# Changing a nanobody against ferrous iron transport protein A

The surface this nanobody covered on ferrous iron transport protein A, from Eubacteriales, included a loop near the target's N-terminus and the edge of a neighbouring beta strand. Nothing here was measured: the structures were predicted, and every effect on binding was a computational judgment of the modelled interface.

Target sequence: MLKLNECAIGGRYVVDSVQVDEGITRRLEALGVNEGTPVNILNKKGSGSVIIKVRGTRLALGKRLSDGITVREEHGV

Starting nanobody: QVQLQESGGGLVQAGGSLRLSCAASGSILSKSTVGWYRQAPGKEREQVAGIGRTGFKGYADSVKGRFTISRDNDTVYLQMNSLKPEDTAVYYCAAYASFYSDGERGKRYWGQGTQVTVSS

Modelled complex:
Amino acid sequence: MLKLNECAIGGRYVVDSVQVDEGITRRLEALGVNEGTPVNILNKKGSGSVIIKVRGTRLALGKRLSDGITVREEHGV
Amino acid sequence: QVQLQESGGGLVQAGGSLRLSCAASGSILSKSTVGWYRQAPGKEREQVAGIGRTGFKGYADSVKGRFTISRDNDTVYLQMNSLKPEDTAVYYCAAYASFYSDGERGKRYWGQGTQVTVSS
């Protein structure tokens, strides 16, 4: 299992779990980020932030969020 | 046995361009997520560009707008324009193992690297 901040730039992954507080989890779900969501990695910042593309939208996820989201490679489905 | 080989490195003056190539035995690069990484002396290896199986591309901030990753069948390229002395590093390509190959899940296959030196 990979954390979001361990993903390769240019790669495509599927969200496996979101292990942050419930309020933040609900906000991510409202933005379309939940278990089973495919995401593409656009960029990774030196700060630990990860820029993803999900359902056509760009999202910048800070280090705390990127550390709390685990993904798997899309090949498994 | 997967073997990746980088080529195209060399010495170039600031503002110049180089094109790196990455080739592999077999057809691994045409169906893999492939990344270009670099490591300067005394620094950690960092990813500068990546290209997914469907052609999706991403770049690090330090090279965005100057570097372009591309794939033509089983060869992956990194076009490096407007080179700066800070781009001096050994450049590596890497391919990610397919998820359905469980024994190699999450494993990256690396090339031996090609030196890029940008002089002012």

Residues are numbered sequentially along each chain, not by an antibody scheme. Each variant was built from and compared with the parent sequence, the best design up to that point.

1. For the G50S and F99R variant, the predicted strength of binding shrank. The binder's Gly50, in CDR2, had lightly touched target Ile9 and Gly10, while its Phe99, in CDR3, had no stable contact. The variant could not be placed with confidence, and neither change could be blamed alone.

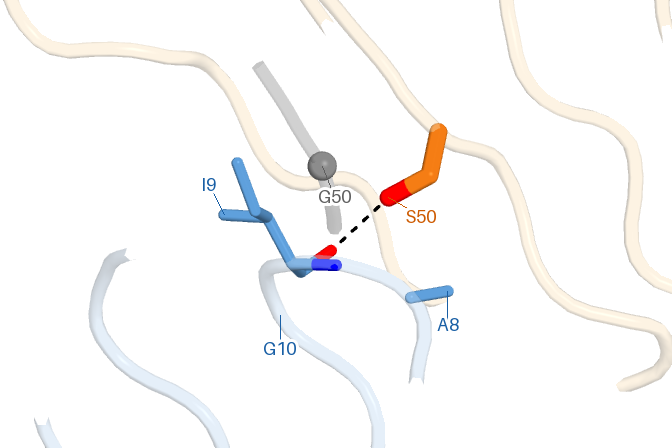
G50S beside target Ala8, Ile9 and Gly10, with the old side chain gray, the new one orange and target residues blue. Each close-up shows one of several predicted models, with close polar atoms joined by dashes; the text follows the consensus of the predictions, so the two can differ.

2. The Y96D variant showed better predicted binding. In CDR3, tyrosine had packed against target Ala8, whereas aspartate only grazed Ala8 and Tyr13. Since less packing came with a better result, a small polar side chain may have fitted more comfortably than a ring. Y96D joined the parent sequence.

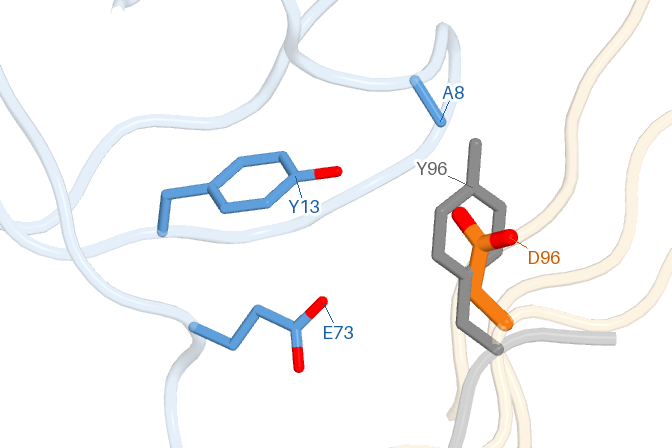
Y96D with target Ala8, Tyr13 and Glu73.

3. In the model, Y59P appeared to compromise binding severely. The backbone of Tyr59, in CDR2, had hydrogen-bonded to that of target Leu42, and with proline no reliable pose emerged. Proline lacks an amide hydrogen and restricts the backbone, either of which could have broken this pairing.

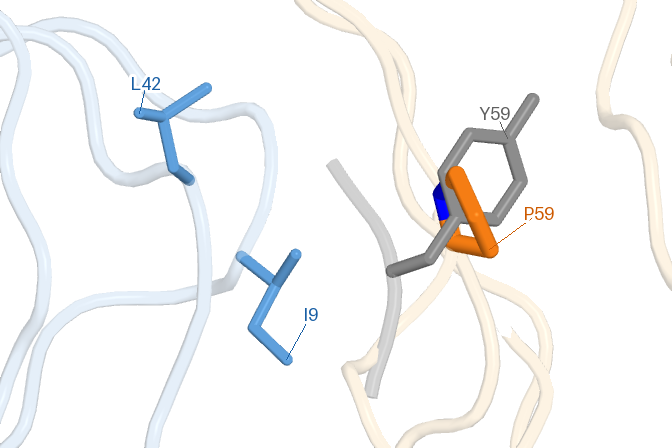
Y59P laid onto the earlier pose, near target Ile9 and Leu42.

4. With R108V installed, the nanobody was predicted to be an inferior binder. Arg108, in CDR3, had brushed target Ala8, and valine made no lasting contact. So faint a touch hardly explained the loss, though arginine's charge or reach may have mattered.

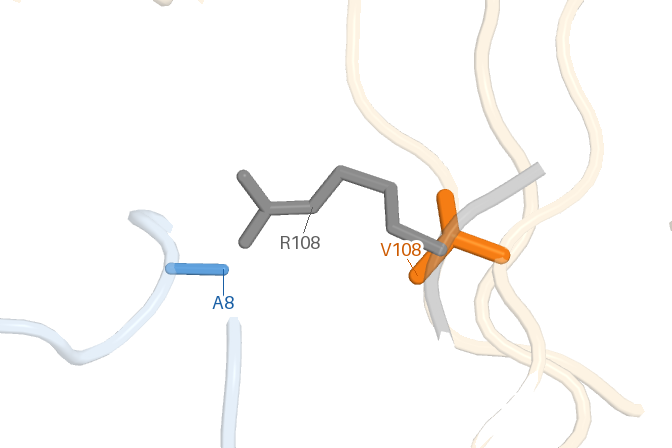
R108V near target Ala8.

5. The computed binding call for Y59F was essentially no change. Phenylalanine kept the backbone hydrogen bond to target Leu42, suggesting that the main chain mattered here and the tyrosine hydroxyl was dispensable. The parent sequence retained Tyr59.

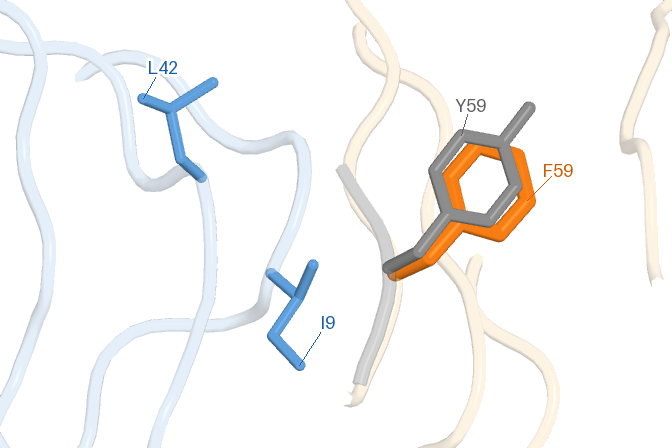
Y59F with target Ile9 and Leu42.

6. For the D96W variant, modelled binding weakened. Tryptophan replaced aspartate's light touches on target Ala8 and Tyr13 with packing on Ala8, much as tyrosine had packed there. Both aromatics trailed aspartate, so the site seemed to prefer a small side chain, a negative charge, or both.

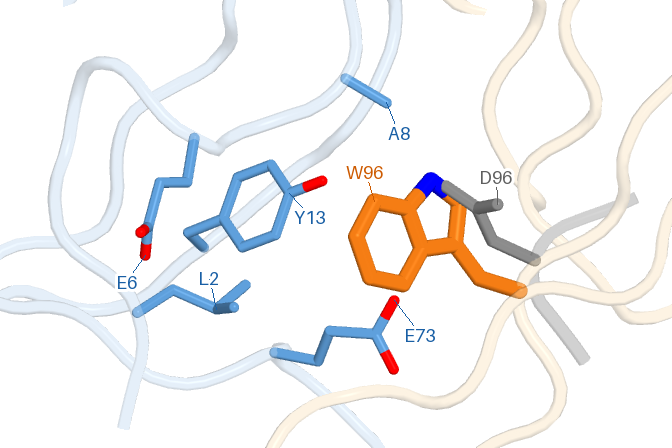
D96W among target Leu2, Glu6, Ala8, Tyr13 and Glu73.

7. The R53Y variant showed about the same predicted binding. Arg53, in CDR2, had skimmed Glu74 and Gly76 in the target's C-terminal tail, and tyrosine packed against His75 and Gly76. Chain ends are often mobile, which may be why closer contact earned nothing. The change was not kept.

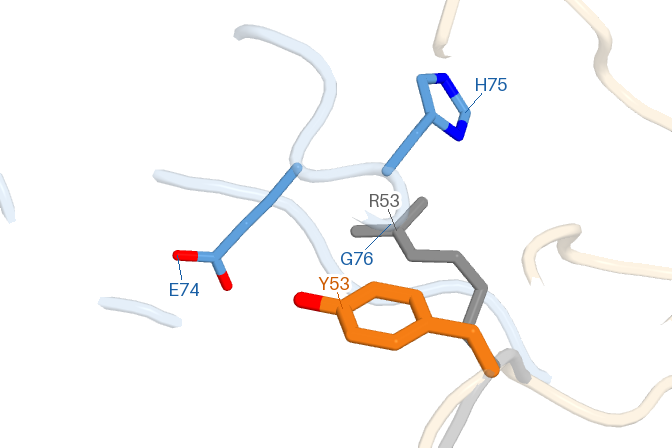
R53Y beside target Glu74, His75 and Gly76.

8. By computation, S98Y appeared to be neutral. Ser98, in CDR3, had made glancing contact with target Glu73 and His75, while tyrosine rested against Glu73. Adding a ring near the tail again brought no clear benefit, and serine stayed.

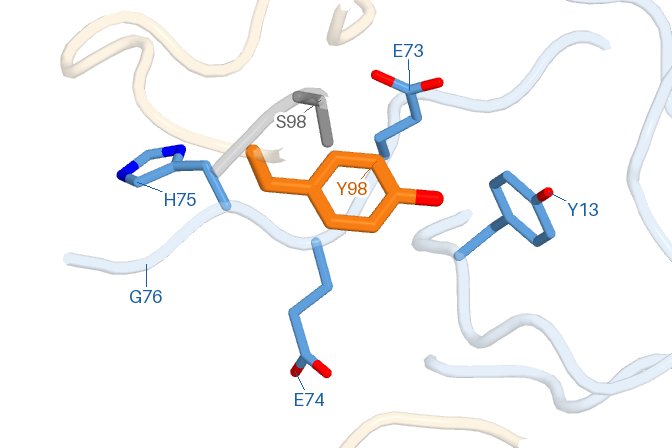
S98Y with target Tyr13 and the stretch from Glu73 to Gly76.

9. With F56A installed, the nanobody was expected to be a far poorer binder. Phe56, in CDR2, had lain across target Gly10, Asn40, Ile41, Leu42 and Lys53, and the alanine variant had no dependable pose. The ring probably served as a hydrophobic anchor that a methyl group could not replace.

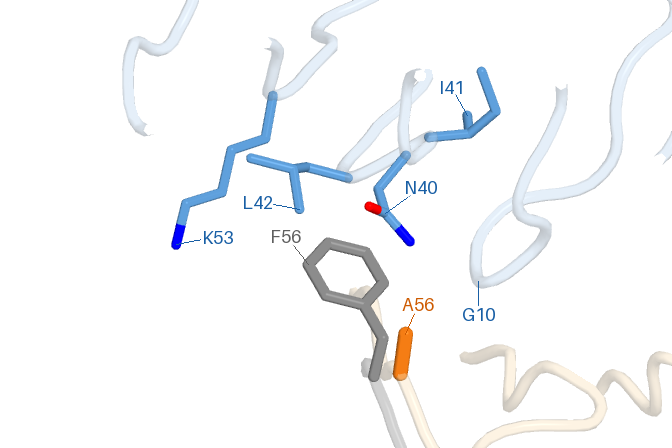
F56A with target Gly10, Asn40, Ile41, Leu42 and Lys53.

10. The predicted binding call for G58K was a large loss. Gly58, in CDR2, had sat lightly against target Ile9, Gly10, Ile41 and Leu42. With lysine the model could not settle on a pose, plausibly because there was no room for a side chain so close to the target.

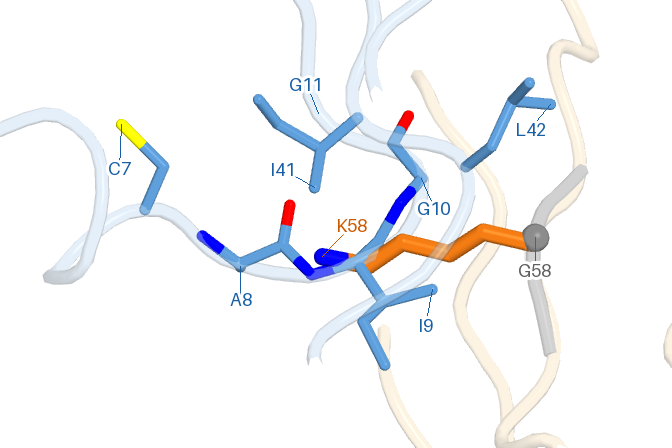
G58K laid onto the earlier pose, among target Ile9, Gly10, Ile41 and Leu42.

11. For the G58S variant, the computed strength of binding fell sharply. Even small, uncharged serine left the pose uncertain. Glycine's faint contacts with the target loop and strand therefore seemed to reflect a tight fit, or a backbone shape that other residues adopt poorly.

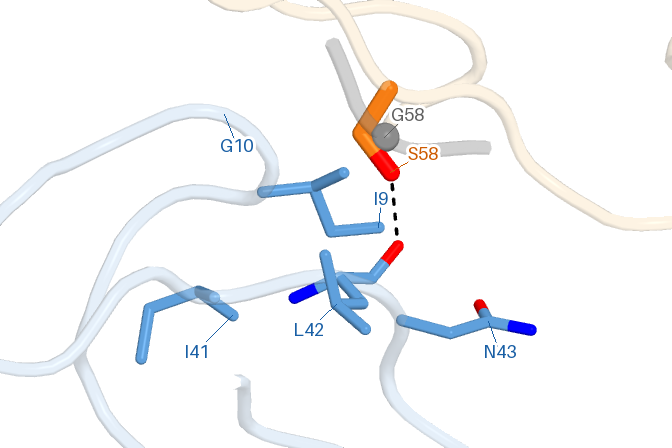
G58S with target Ile9, Gly10, Ile41, Leu42 and Asn43.

12. The G50T and R108M variant showed much poorer predicted binding. Gly50 had been close to target Ile9 and Gly10, and Arg108 to Ala8, but the variant had no trustworthy placement. Crowding at position 50 would fit the earlier serine result, although neither glycine replacement was tested alone and losing Arg108 had already proved costly.

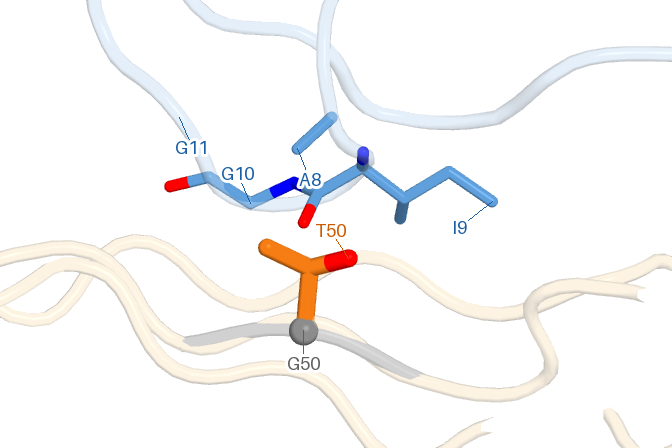
G50T laid onto the earlier pose, beside target Ala8 through Gly11.

13. In the prediction, R108E appeared to damage binding badly. Like valine, glutamate lost arginine's slight contact with target Ala8. Removing the positive charge had hurt and reversing it hurt more, which suggested an electrostatic role, though no salt bridge to the target confirmed one.

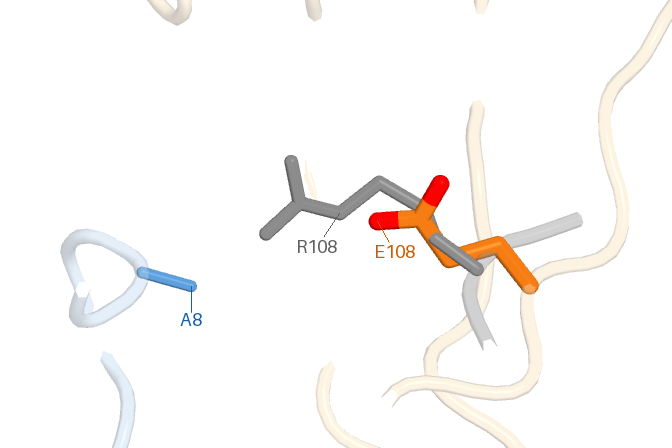
R108E near target Ala8.

14. With F56G and G58L installed, the nanobody was modelled as a much weaker binder. The pair removed the ring covering target Asn40 to Leu42 and added bulk beside Ile9 and Gly10, and no convincing pose remained. Both positions had been sensitive on their own, so either change might have sufficed.

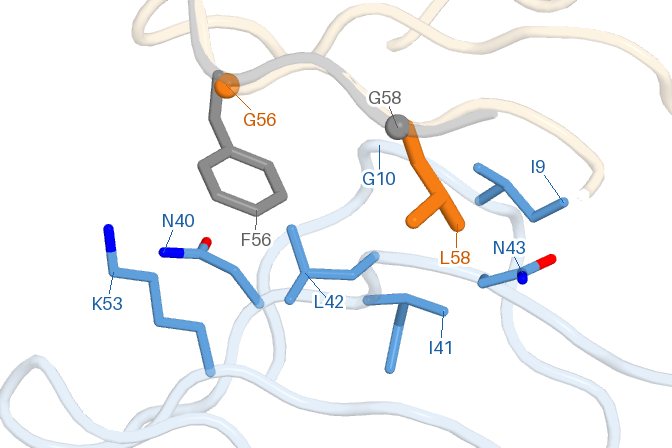
F56G and G58L laid onto the earlier pose, with target Ile9, Gly10, Asn40 through Asn43, and Lys53.

15. The computed call for S98V was no real change in binding. Valine grazed target Glu73 and His75 just as serine had. With serine, tyrosine and valine all faring alike, this CDR3 position looked permissive, and the parent sequence stood.

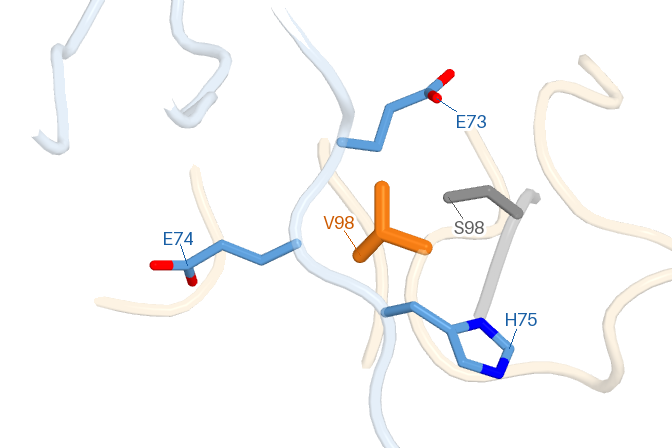
S98V beside target Glu73, Glu74 and His75.

16. For the E104Y and G106P variant, the predicted strength of binding grew. In CDR3, Glu104 had lacked a consistent contact, and tyrosine now brushed target Met1. Gly106 had only grazed target Glu73, whereas proline packed against it. Proline may have stiffened the loop, and removing glutamate may have eased repulsion from the target's acidic residues, but the contributions could not be separated. Both changes entered the parent sequence.

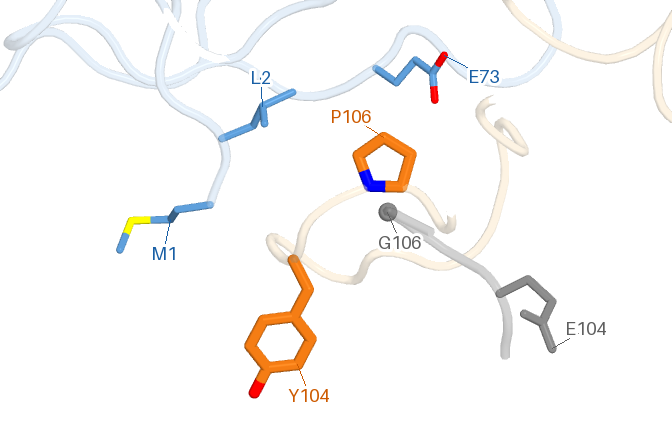
E104Y and G106P with target Met1, Leu2 and Glu73, the old binder laid onto the new pose.

17. The T33V variant showed better modelled binding. Thr33, in CDR1, had loosely touched target Ala8 through Gly11 as well as Glu73, while valine packed on Gly11. Swapping a hydroxyl for a methyl kept the shape and probably made a better nonpolar cover for the glycine. T33V was carried forward.

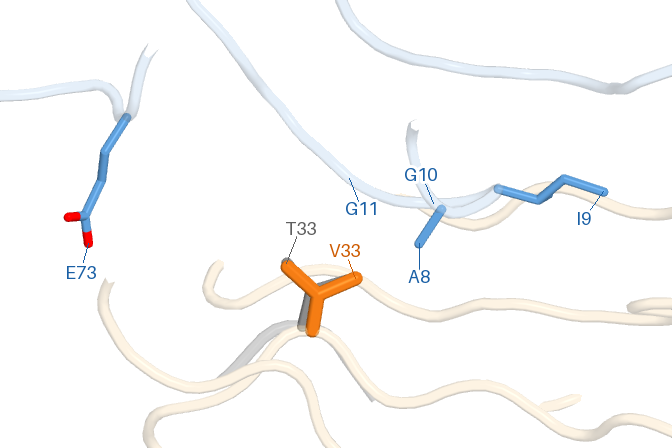
T33V with target Ala8 through Gly11, and Glu73.

18. By computation, F56A together with F99Y appeared to compromise binding heavily. Phe56 had packed on target Gly10 and Asn40 to Leu42, but alanine barely reached Gly10 and Asn40. In this parent sequence, Phe99 nestled against target Leu2, Tyr13, Arg72 and Glu73, with a backbone hydrogen bond to Glu73. Tyrosine held none of these contacts, although binder Pro106 regained packing on Glu73. F56A alone had been very damaging earlier, so the cost of F99Y was unclear.

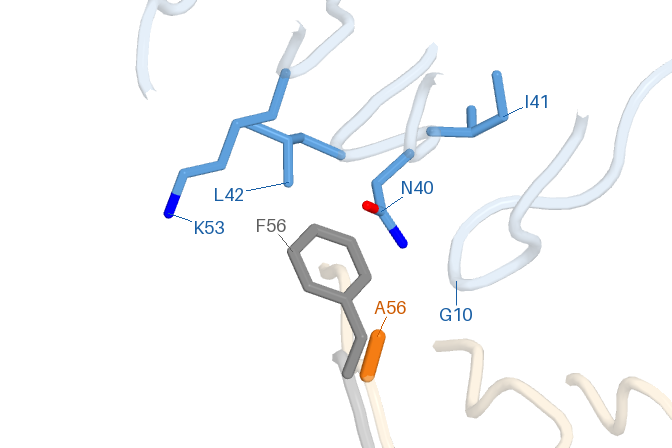
F56A with target Gly10, Asn40, Ile41, Leu42 and Lys53.

19. With F99I installed, the nanobody was predicted to be a poorer binder. Isoleucine lost both the packing on target Leu2, Tyr13, Arg72 and Glu73 and the backbone hydrogen bond. Binder Pro106 again settled against Glu73, without making up the difference. Hydrophobicity alone seemed insufficient where a flat ring had fitted.

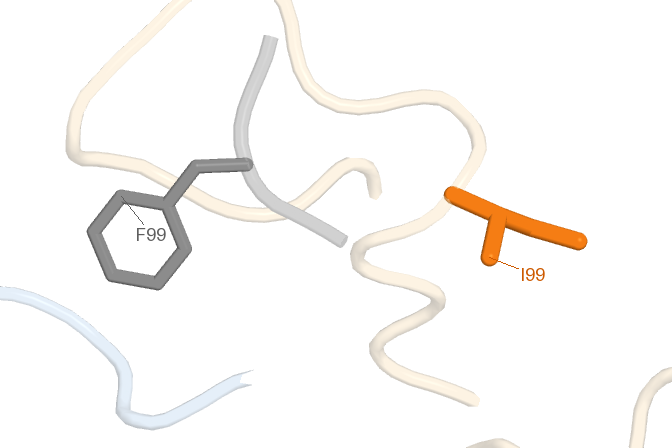
F99I with the old binder laid onto the new pose, and no target residue close enough to draw.

The best design overall came from variant 17 and carried T33V, Y96D, E104Y and G106P. Its interface was modelled with confidence, and its predicted binding was far better than that of the starting nanobody.

Final nanobody: QVQLQESGGGLVQAGGSLRLSCAASGSILSKSVVGWYRQAPGKEREQVAGIGRTGFKGYADSVKGRFTISRDNDTVYLQMNSLKPEDTAVYYCAADASFYSDGYRPKRYWGQGTQVTVSS

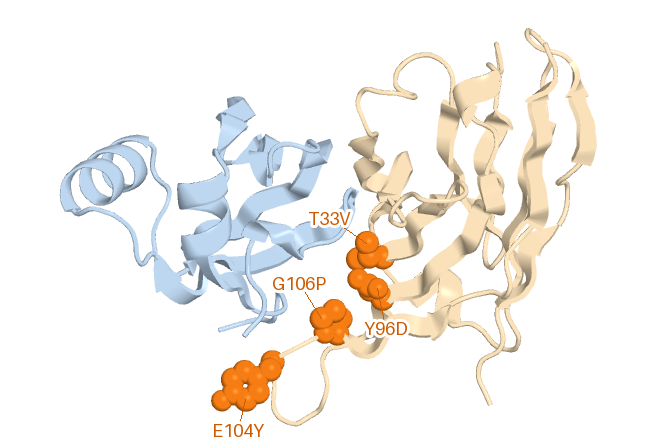
The final complex, with the target pale blue, the binder pale orange and side chains that differ from the start as orange spheres.

On this target, the predictions favored a close CDR2 fit against the loop and strand edge: the binder's Phe56 ring over target Gly10 and Asn40 to Leu42, and backbone hydrogen bonds from binder Gly52 to target Gly10 and from binder Tyr59 to target Leu42. Position 59 accepted phenylalanine too. In the framework, Gln47 packed on target Ala8 and Ile9 and hydrogen-bonded to the Ile9 backbone, while Asp61 formed a hydrogen bond with target Asn43 and a salt bridge with Lys45. Gly52, Gln47 and Asp61 were never varied.

Around that core, the predictions favored nonpolar Val33 over target Gly11, small acidic Asp96, and Phe99 against target Leu2, Tyr13, Arg72 and Glu73. They also favored Tyr104 and Pro106 as a pair and the retention of Arg108, and the untested Arg105 made a salt bridge with target Glu6. Extra packing at binder positions 53 and 98 brought no clear gain. The changes to avoid, by these predictions, were shrinking Phe56, adding a side chain at Gly58 and possibly Gly50, placing proline at 59 or a large aromatic at 96, losing the ring at 99, and removing or reversing the charge at 108.